Interviewer: The target is the Peptidase A2 domain-containing protein from Katanobacteria, and the binder covers a surface built mainly from its strands, with two loops at the edge. The starting point is a 65-residue minibinder. No laboratory measurements stand behind what follows: the structures, and every effect on binding, are computed predictions.

Target sequence: MCAVVIDYRLDRFVDKLGREALVYVPIIDLVLHANHKYSPGLACYLDTGAHYNVFPEEVALASFGMSQKSISKGLELPILGVGGCSATAYGFDVEIIHPYFKFMSKIYFLKNQPFPLLGRVGFMDHFDKITLNEKDKKLELVI

Starting binder sequence: SKEFEEAEEDFKEIVRDVLKENPDYVLIKFTAVPNEDVNWFTATFRNKKTGEELYLLTVIIKEEQ

In silico complex, binder last:
Amino acid sequence: MCAVVIDYRLDRFVDKLGREALVYVPIIDLVLHANHKYSPGLACYLDTGAHYNVFPEEVALASFGMSQKSISKGLELPILGVGGCSATAYGFDVEIIHPYFKFMSKIYFLKNQPFPLLGRVGFMDHFDKITLNEKDKKLELVI
Amino acid sequence: SKEFEEAEEDFKEIVRDVLKENPDYVLIKFTAVPNEDVNWFTATFRNKKTGEELYLLTVIIKEEQ
């Protein structure tokens, strides 16, 4: 049984009051492979509140040579926003690549999604155990 | 491999340039990982005055045969 340890990354954001915050968060650098093309390294947020992997549409446009028309042919996933607003994400099979693991998964591309999110189905469910060590600021993935 | 070692040296030069250009930053982590699909190089720097961090990632994709 093999464990991968990934240090949290210090993330900077500005709240609605203009105040800066520095927070250590579990960010995983990944490469996606589809249609004989590789993405650059992508900083992806591990989000235990996300059911699926939802990525900015720009990743598909820039990395895989897709158009908005070809993206809309993907597997539909309705996204329900606050206030009842809805949008549709479109899913595609991709290879997720990291130095210590590689597997096929589905990535849903969504217009106006700001950051790549790694969800329960399609990412977390590939590991036997996931540990968020908040004291040591380390993510542990047991394969 | 010789190719991995050369790429690692290229990445170290980039790291040295970052430190030269940003004297308040120190290197706190360096990784170099060979892989069958990609060679993976990262560096993390911390500003010793502010506590902000910078991350570098270089991925070198290996061609299929």

Interviewer: What does that surface offer a binder?

Designer: A mixture. The target's strands present acidic residues, D7 and D29, beside basic ones, R9, R12 and K102. Between them lie greasier patches: L10 and Y24 in one area, V31 and I97 in another. The target's loops add Y38, S39, G41, P99 and Y100. The binder meets all this with its strands and the loop around N35, E36 and D37.

Interviewer: Start with K48R, in a binder loop. Can you tell me whether it improves or worsens binding to the target?

Designer: Neither; it is predicted to be about neutral, so the parent sequence stays as it is. K48 has no steady contact with the target, and neither does R48. The substitution also keeps the positive charge, so little changes on either count.

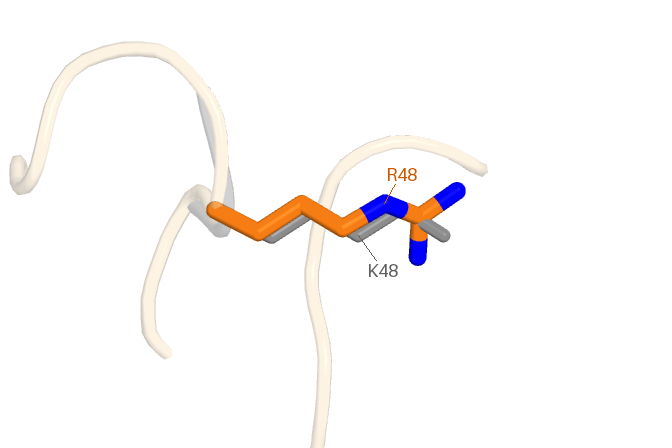
K48R on the binder, with the old side chain in gray and the new one in orange; no target residue, which would be blue, is close enough to be drawn. Dashes in these pictures mark polar contacts in a single prediction; some don't hold up in repeat predictions, and the text doesn't count them.

Interviewer: Next, E53L, on the binder's third strand. In which direction does affinity shift?

Designer: Downward; predicted affinity drops, and E53 stays. In the parent sequence, E53 lies against the target's L10 and Y24 and hydrogen-bonds to Y24. L53 has only marginal contact with either. W40 and N35 of the binder both gain contact with the target's H98, but that doesn't rescue the variant. The likely reason is that leucine cannot make the hydrogen bond.

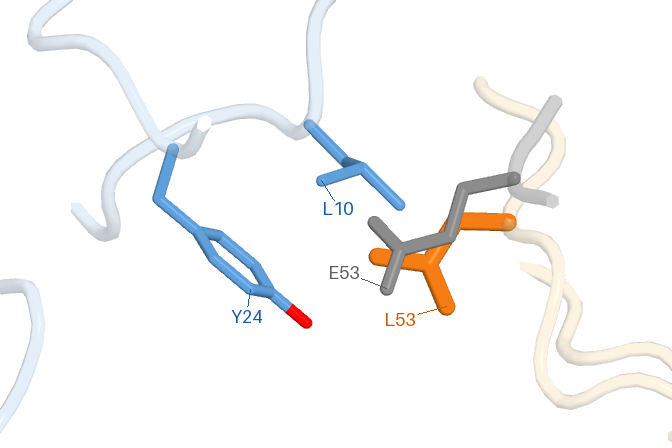
E53L on the binder, beside L10 and Y24 of the target.

Interviewer: W40V, on the second strand. What does it do to the interaction?

Designer: It loosens it, by a large margin in the predictions, so W40 is kept. W40 covers the target's D29, L30, V31 and P99. For V40 the modelled placement is too uncertain to list contacts. Valine is much smaller, which may leave that area poorly filled, but this is only an inference.

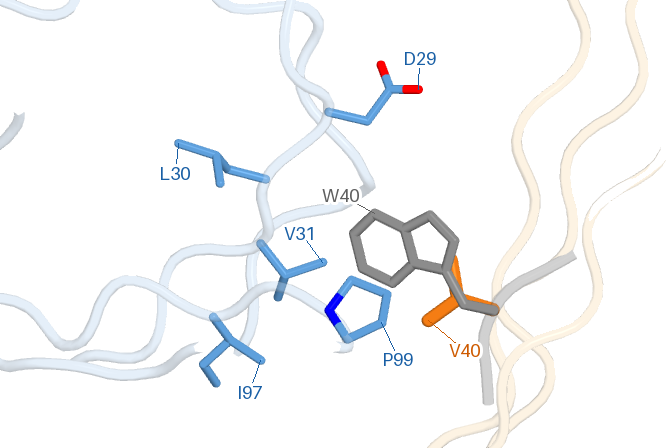
W40V on the binder, with the variant laid onto the earlier design's pose, near D29, L30, V31, I97 and P99 of the target.

Interviewer: How does K29F look for binding? That one is on the first strand.

Designer: Poor; binding is predicted to deteriorate, and the parent sequence is unchanged. K29 forms a salt bridge with the target's D7, while F29 hardly reaches that residue. Phenylalanine has no charge to offer an aspartate, which probably accounts for the loss. The binder's W40 picks up contact with H98, without making up for it.

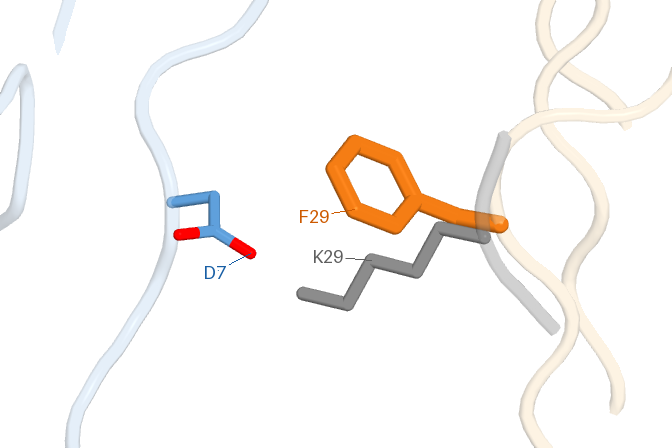
K29F on the binder, facing D7 of the target.

Interviewer: Back to position 53, with E53N. Better or worse?

Designer: Worse, according to the predictions, and E53 remains. N53 still touches the target's L10 but loses Y24 altogether, both the packing and the hydrogen bond. Asparagine is polar, but it is shorter than glutamate and uncharged; either difference could matter. W40 again gains contact with H98 in this variant.

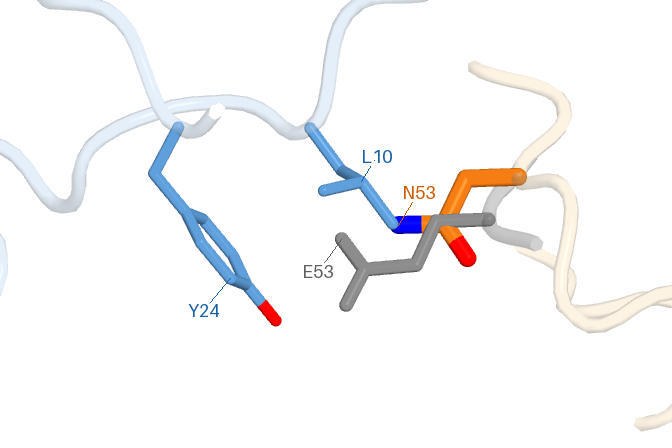
E53N on the binder, beside L10 and Y24 of the target.

Interviewer: Y55R, also on the third strand. Which way does affinity go?

Designer: Downward, by prediction, so Y55 is retained. Y55 packs against the target's R9. R55 still lies there, but now sets one positive charge near another. It does gain a salt bridge with the target's D29, and W40 gains H98, while the binder's E53 loses its packing on Y24. Repulsion between the two arginines is a plausible part of the cost.

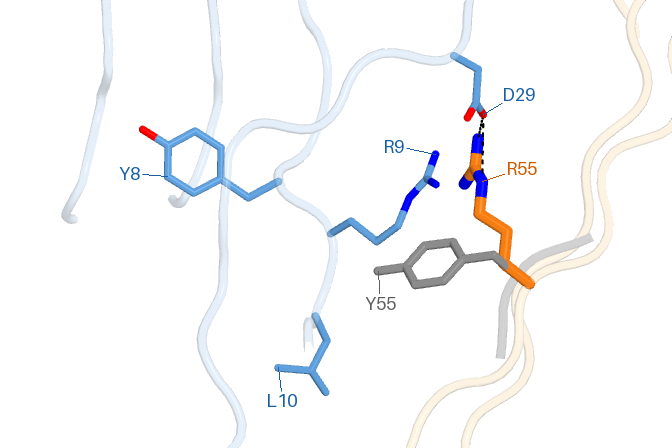
Y55R on the binder, among Y8, R9, L10 and D29 of the target.

Interviewer: E36Q, in the binder loop. What happens to the interaction?

Designer: Nothing notable; the interaction is predicted to hold, and the parent sequence carries on unchanged. E36 makes a salt bridge with the target's K102, and Q36, being uncharged, has no steady contact. The neighbouring D37 also pairs with K102 in the parent sequence, which may be why losing one partner costs so little.

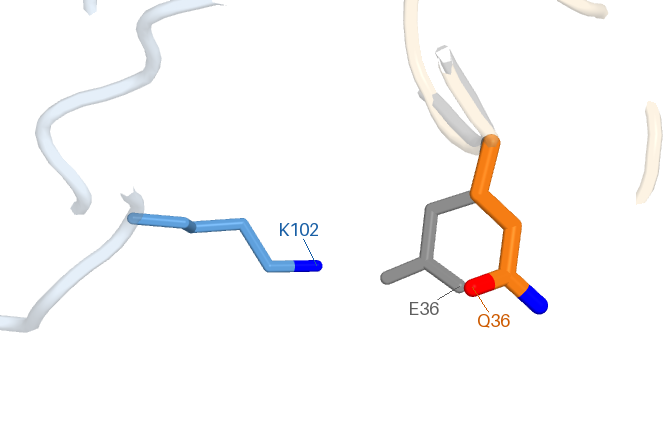
E36Q on the binder, near K102 of the target.

Interviewer: And E53P? How does proline look in the middle of that strand?

Designer: Unpromising: predicted binding deteriorates, and E53 stays put. P53 packs on the target's L10 and L22, and the binder's R46 also moves onto L10. Contact with Y24 disappears. Greasy contact seems a poor exchange for the hydrogen bond, and proline tends to disturb strands as well.

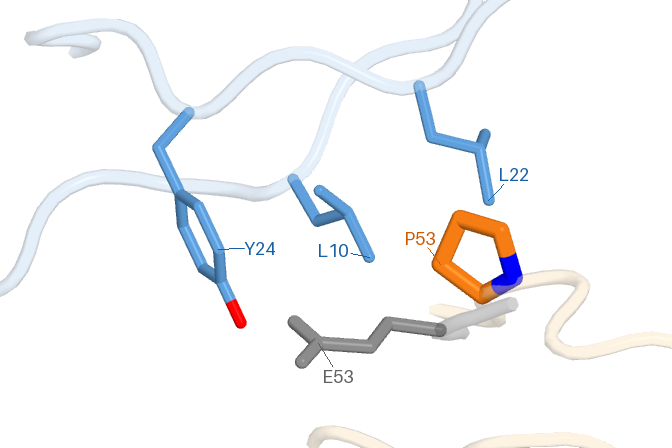
E53P on the binder, with L10, L22 and Y24 of the target.

Interviewer: E53D keeps the negative charge. Does it improve or worsen binding?

Designer: It worsens it in the predictions, so the glutamate is kept. D53 packs on the target's L10 but no longer reaches Y24. Aspartate has the same charge on a shorter side chain, which suggests that charge alone is not enough here and that length matters too.

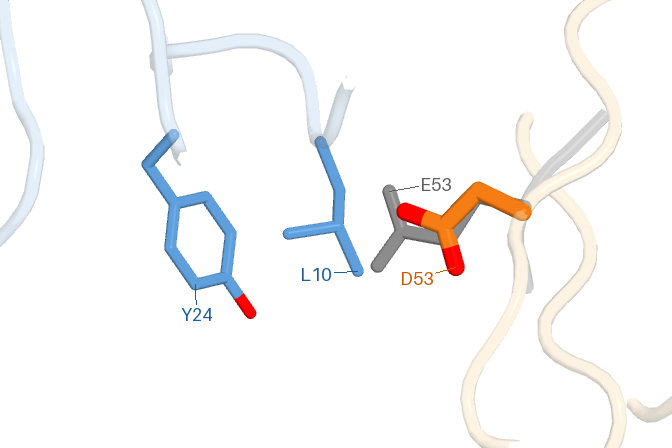
E53D on the binder, beside L10 and Y24 of the target.

Interviewer: N35L, in the loop just before the second strand. Which direction?

Designer: Downward; affinity is expected to drop, and N35 stays. The side chain of N35 hydrogen-bonds to the backbone of the target's P99 and also packs on that residue. L35 keeps only the packing. The surroundings shift too: D37 and V38 of the binder gain contact with the target's Y38, but V33 loses P99 and Y100, and E53 loses Y24. Leucine cannot supply the missing hydrogen bond, a likely contributor.

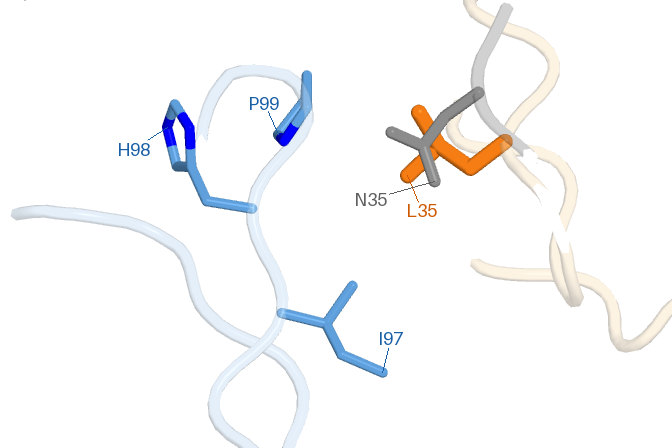
N35L on the binder, near I97, H98 and P99 of the target.

Interviewer: V38I, at the start of the second strand. What does one extra carbon do?

Designer: It tightens the interaction in the predictions, and the parent sequence now carries I38. V38 only grazes the target's I97, whereas I38 packs on both V31 and I97. W40 gains H98 as well. The larger greasy side chain probably fills space between greasy neighbours.

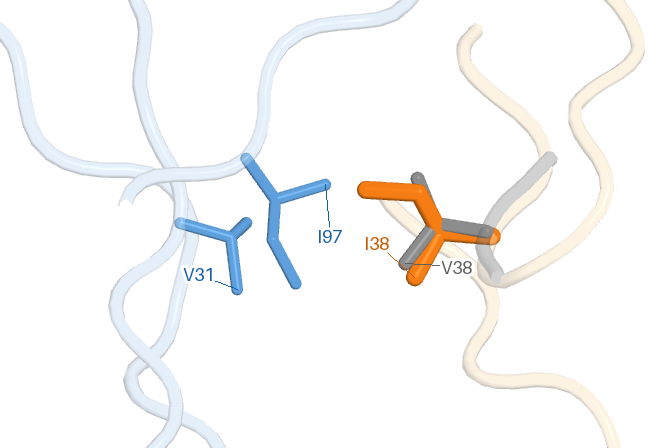
V38I on the binder, beside V31 and I97 of the target.

Interviewer: With I38 in place, how does Y55I look?

Designer: Very poor; predicted binding falls sharply, and Y55 remains. In this parent sequence Y55 packs on the target's R9 and D29 and hydrogen-bonds to both. I55 keeps only the packing on R9, and the binder's E53 loses contact with Y24. Isoleucine has no polar group to replace tyrosine's hydroxyl, which fits the loss.

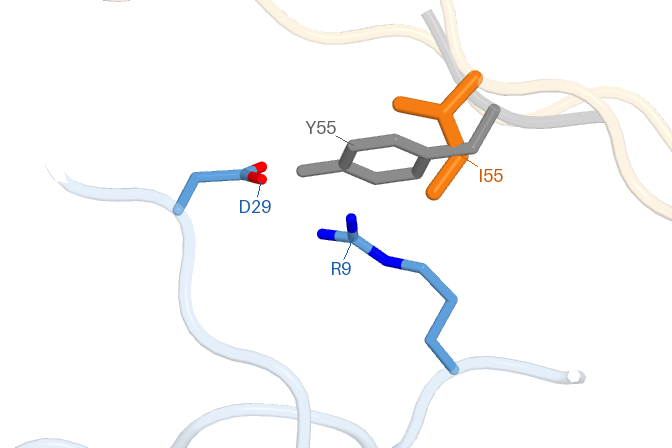
Y55I on the binder, with R9 and D29 of the target.

Interviewer: E53Q is almost the same shape as glutamate. Better, worse or neutral?

Designer: Worse, by prediction, so E53 is kept again. Q53 packs on the target's L10 but loses both the packing and the hydrogen bond with Y24. Glutamine is about as long as glutamate but uncharged, so length alone does not seem to be enough either. Nearby, the binder's E52 sits close to the target's E20, a pairing of like charges.

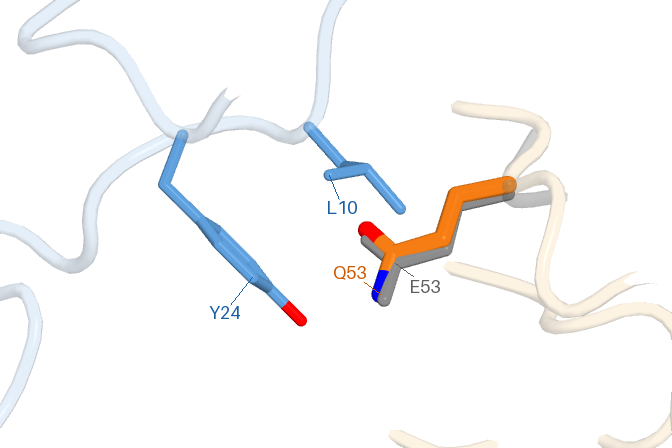
E53Q on the binder, beside L10 and Y24 of the target.

Interviewer: L57P, further along the third strand. Predict the direction.

Designer: Downward, and steeply, in the predictions; L57 stays. L57 packs on the target's D29 and G41, while P57 barely meets D29 and loses G41. W40 also loses H98, and Y55 loses its hydrogen bond to R9. Proline lacks the backbone hydrogen that strands use for pairing, so damage to the strand itself is a reasonable suspicion.

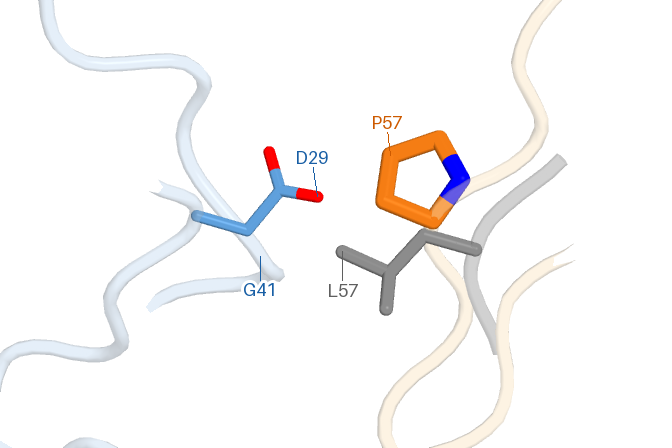
L57P on the binder, near D29 and G41 of the target.

Interviewer: Position 40 again, this time W40M. What does it do to the interaction?

Designer: It is predicted to tighten it, and M40 joins I38 in the parent sequence. W40 touches the target's D29, L30, V31, H98 and P99; M40 keeps only D29 and P99. Around it, D37 packs on K102 and I38 gains P99 while giving up V31. Methionine is greasy and flexible, which may help its neighbours settle, but the contacts alone don't clearly explain the gain.

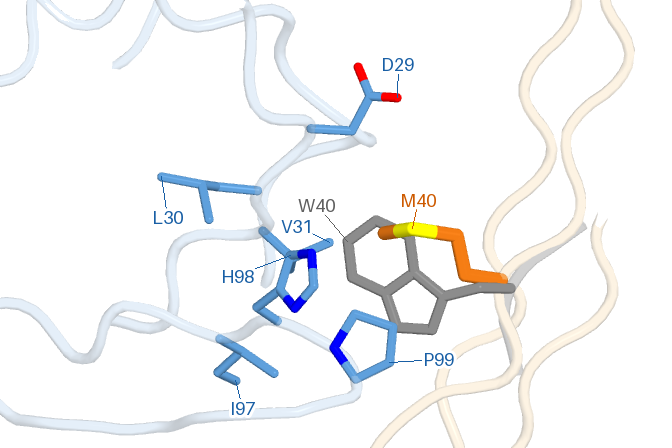
W40M on the binder, among D29, L30, V31, I97, H98 and P99 of the target.

Interviewer: P34G, at the end of the first strand. How does it look?

Designer: Promising: binding is predicted to improve, and G34 is carried forward with I38 and M40. Neither P34 nor G34 has a steady contact with the target, so contacts don't explain it. Glycine is far more flexible than proline, and an easier turn into the neighbouring loop is possible, though unproven.

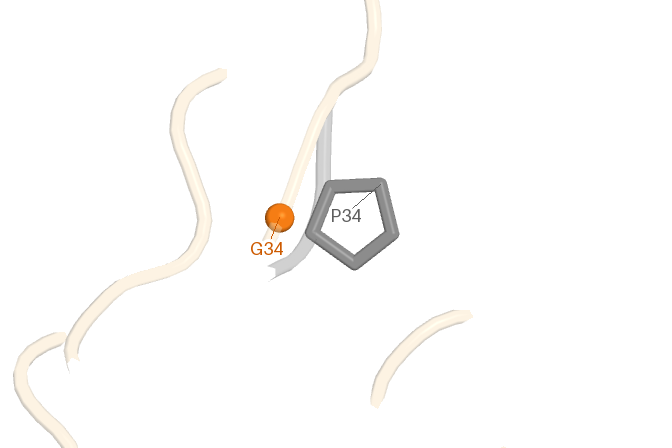
P34G on the binder, where no target residue is close enough to be drawn.

Interviewer: E52L, on the third strand. Does it help or hurt?

Designer: Neither; the predictions put it about level, so E52 remains. E52 forms a salt bridge with the target's R12. L52 gives that up and packs on the target's L22 instead. One kind of contact appears to stand in for the other.

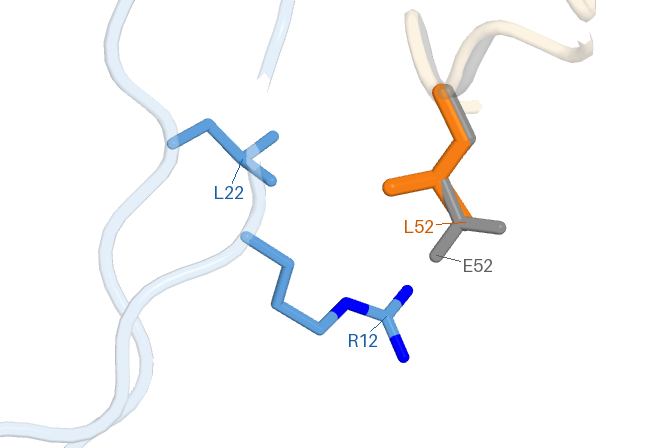
E52L on the binder, with R12 and L22 of the target.

Interviewer: And E53V, in this same parent sequence?

Designer: Affinity is predicted to drop steeply, and E53 is kept. V53 packs on the target's L10 but loses Y24 entirely. Elsewhere, N35 loses its hydrogen bond to the backbone of H98, and E36 its salt bridge with K102. Valine is short and nonpolar, so it cannot replace the bond to Y24, which probably accounts for part of the fall.

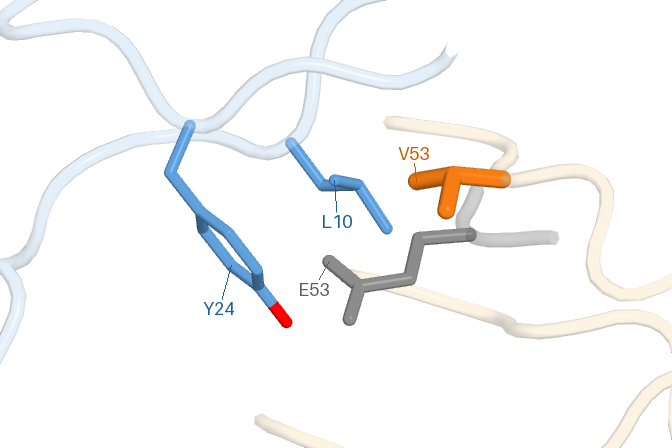
E53V on the binder, beside L10 and Y24 of the target.

Interviewer: Which sequence stands at the end?

Designer: The one combining V38I, W40M and P34G, predicted to bind far better than the starting design.

Final binder sequence: SKEFEEAEEDFKEIVRDVLKENPDYVLIKFTAVGNEDINMFTATFRNKKTGEELYLLTVIIKEEQ

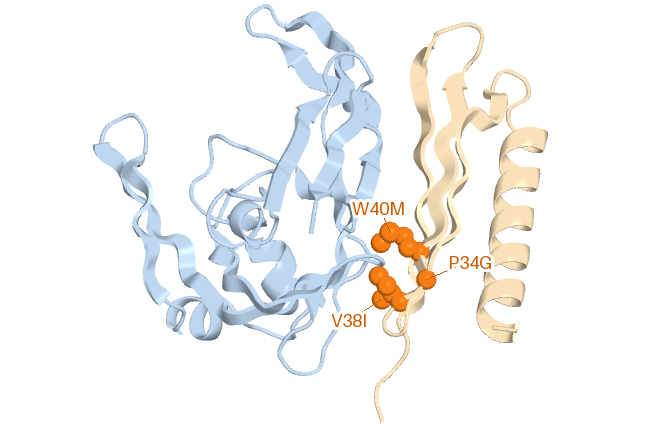
The whole final complex, with the target in pale blue, the binder in pale orange, and the side chains that differ from the start as orange spheres.

Interviewer: So what does this target want from a binder?

Designer: The predictions favor a few well-matched polar contacts around a modest greasy centre. Position 53 is the strictest: it wants glutamate, reaching the target's Y24 while resting on L10. All six replacements lose the hydrogen bond to Y24 and fare worse, including the one that keeps the charge and the one that keeps the length.

Position 55 favors tyrosine, which can pack on the target's R9 and D29 and hydrogen-bond to both. Arginine brings like charge towards R9, and isoleucine lacks the polar group. At 29, a lysine suits the target's D7, though only phenylalanine is tried against it. At 35, asparagine can hydrogen-bond to the backbone of the target's 98–99 stretch, which leucine cannot.

Interviewer: And the greasy positions?

Designer: At 38, isoleucine looks better than valine against the target's I97 and its neighbours. At 40, methionine is preferred to tryptophan, and valine does badly, so touching more residues is not automatically better. Leucine at 57 covers D29 and G41; since only proline is tried there, the lesson may be more about protecting the strand than about leucine itself.

Interviewer: Where is there freedom, and what should be avoided?

Designer: Positions 36 and 52 tolerate losing a salt bridge in the single changes tried, and 48 tolerates arginine. Glycine at 34 is favored for reasons the contacts don't show. Avoid proline within the third strand, greasy replacements where a hydrogen bond or salt bridge does the work, and extra positive charge beside R9. All of this is expected behaviour; whether any of these designs really binds remains unknown.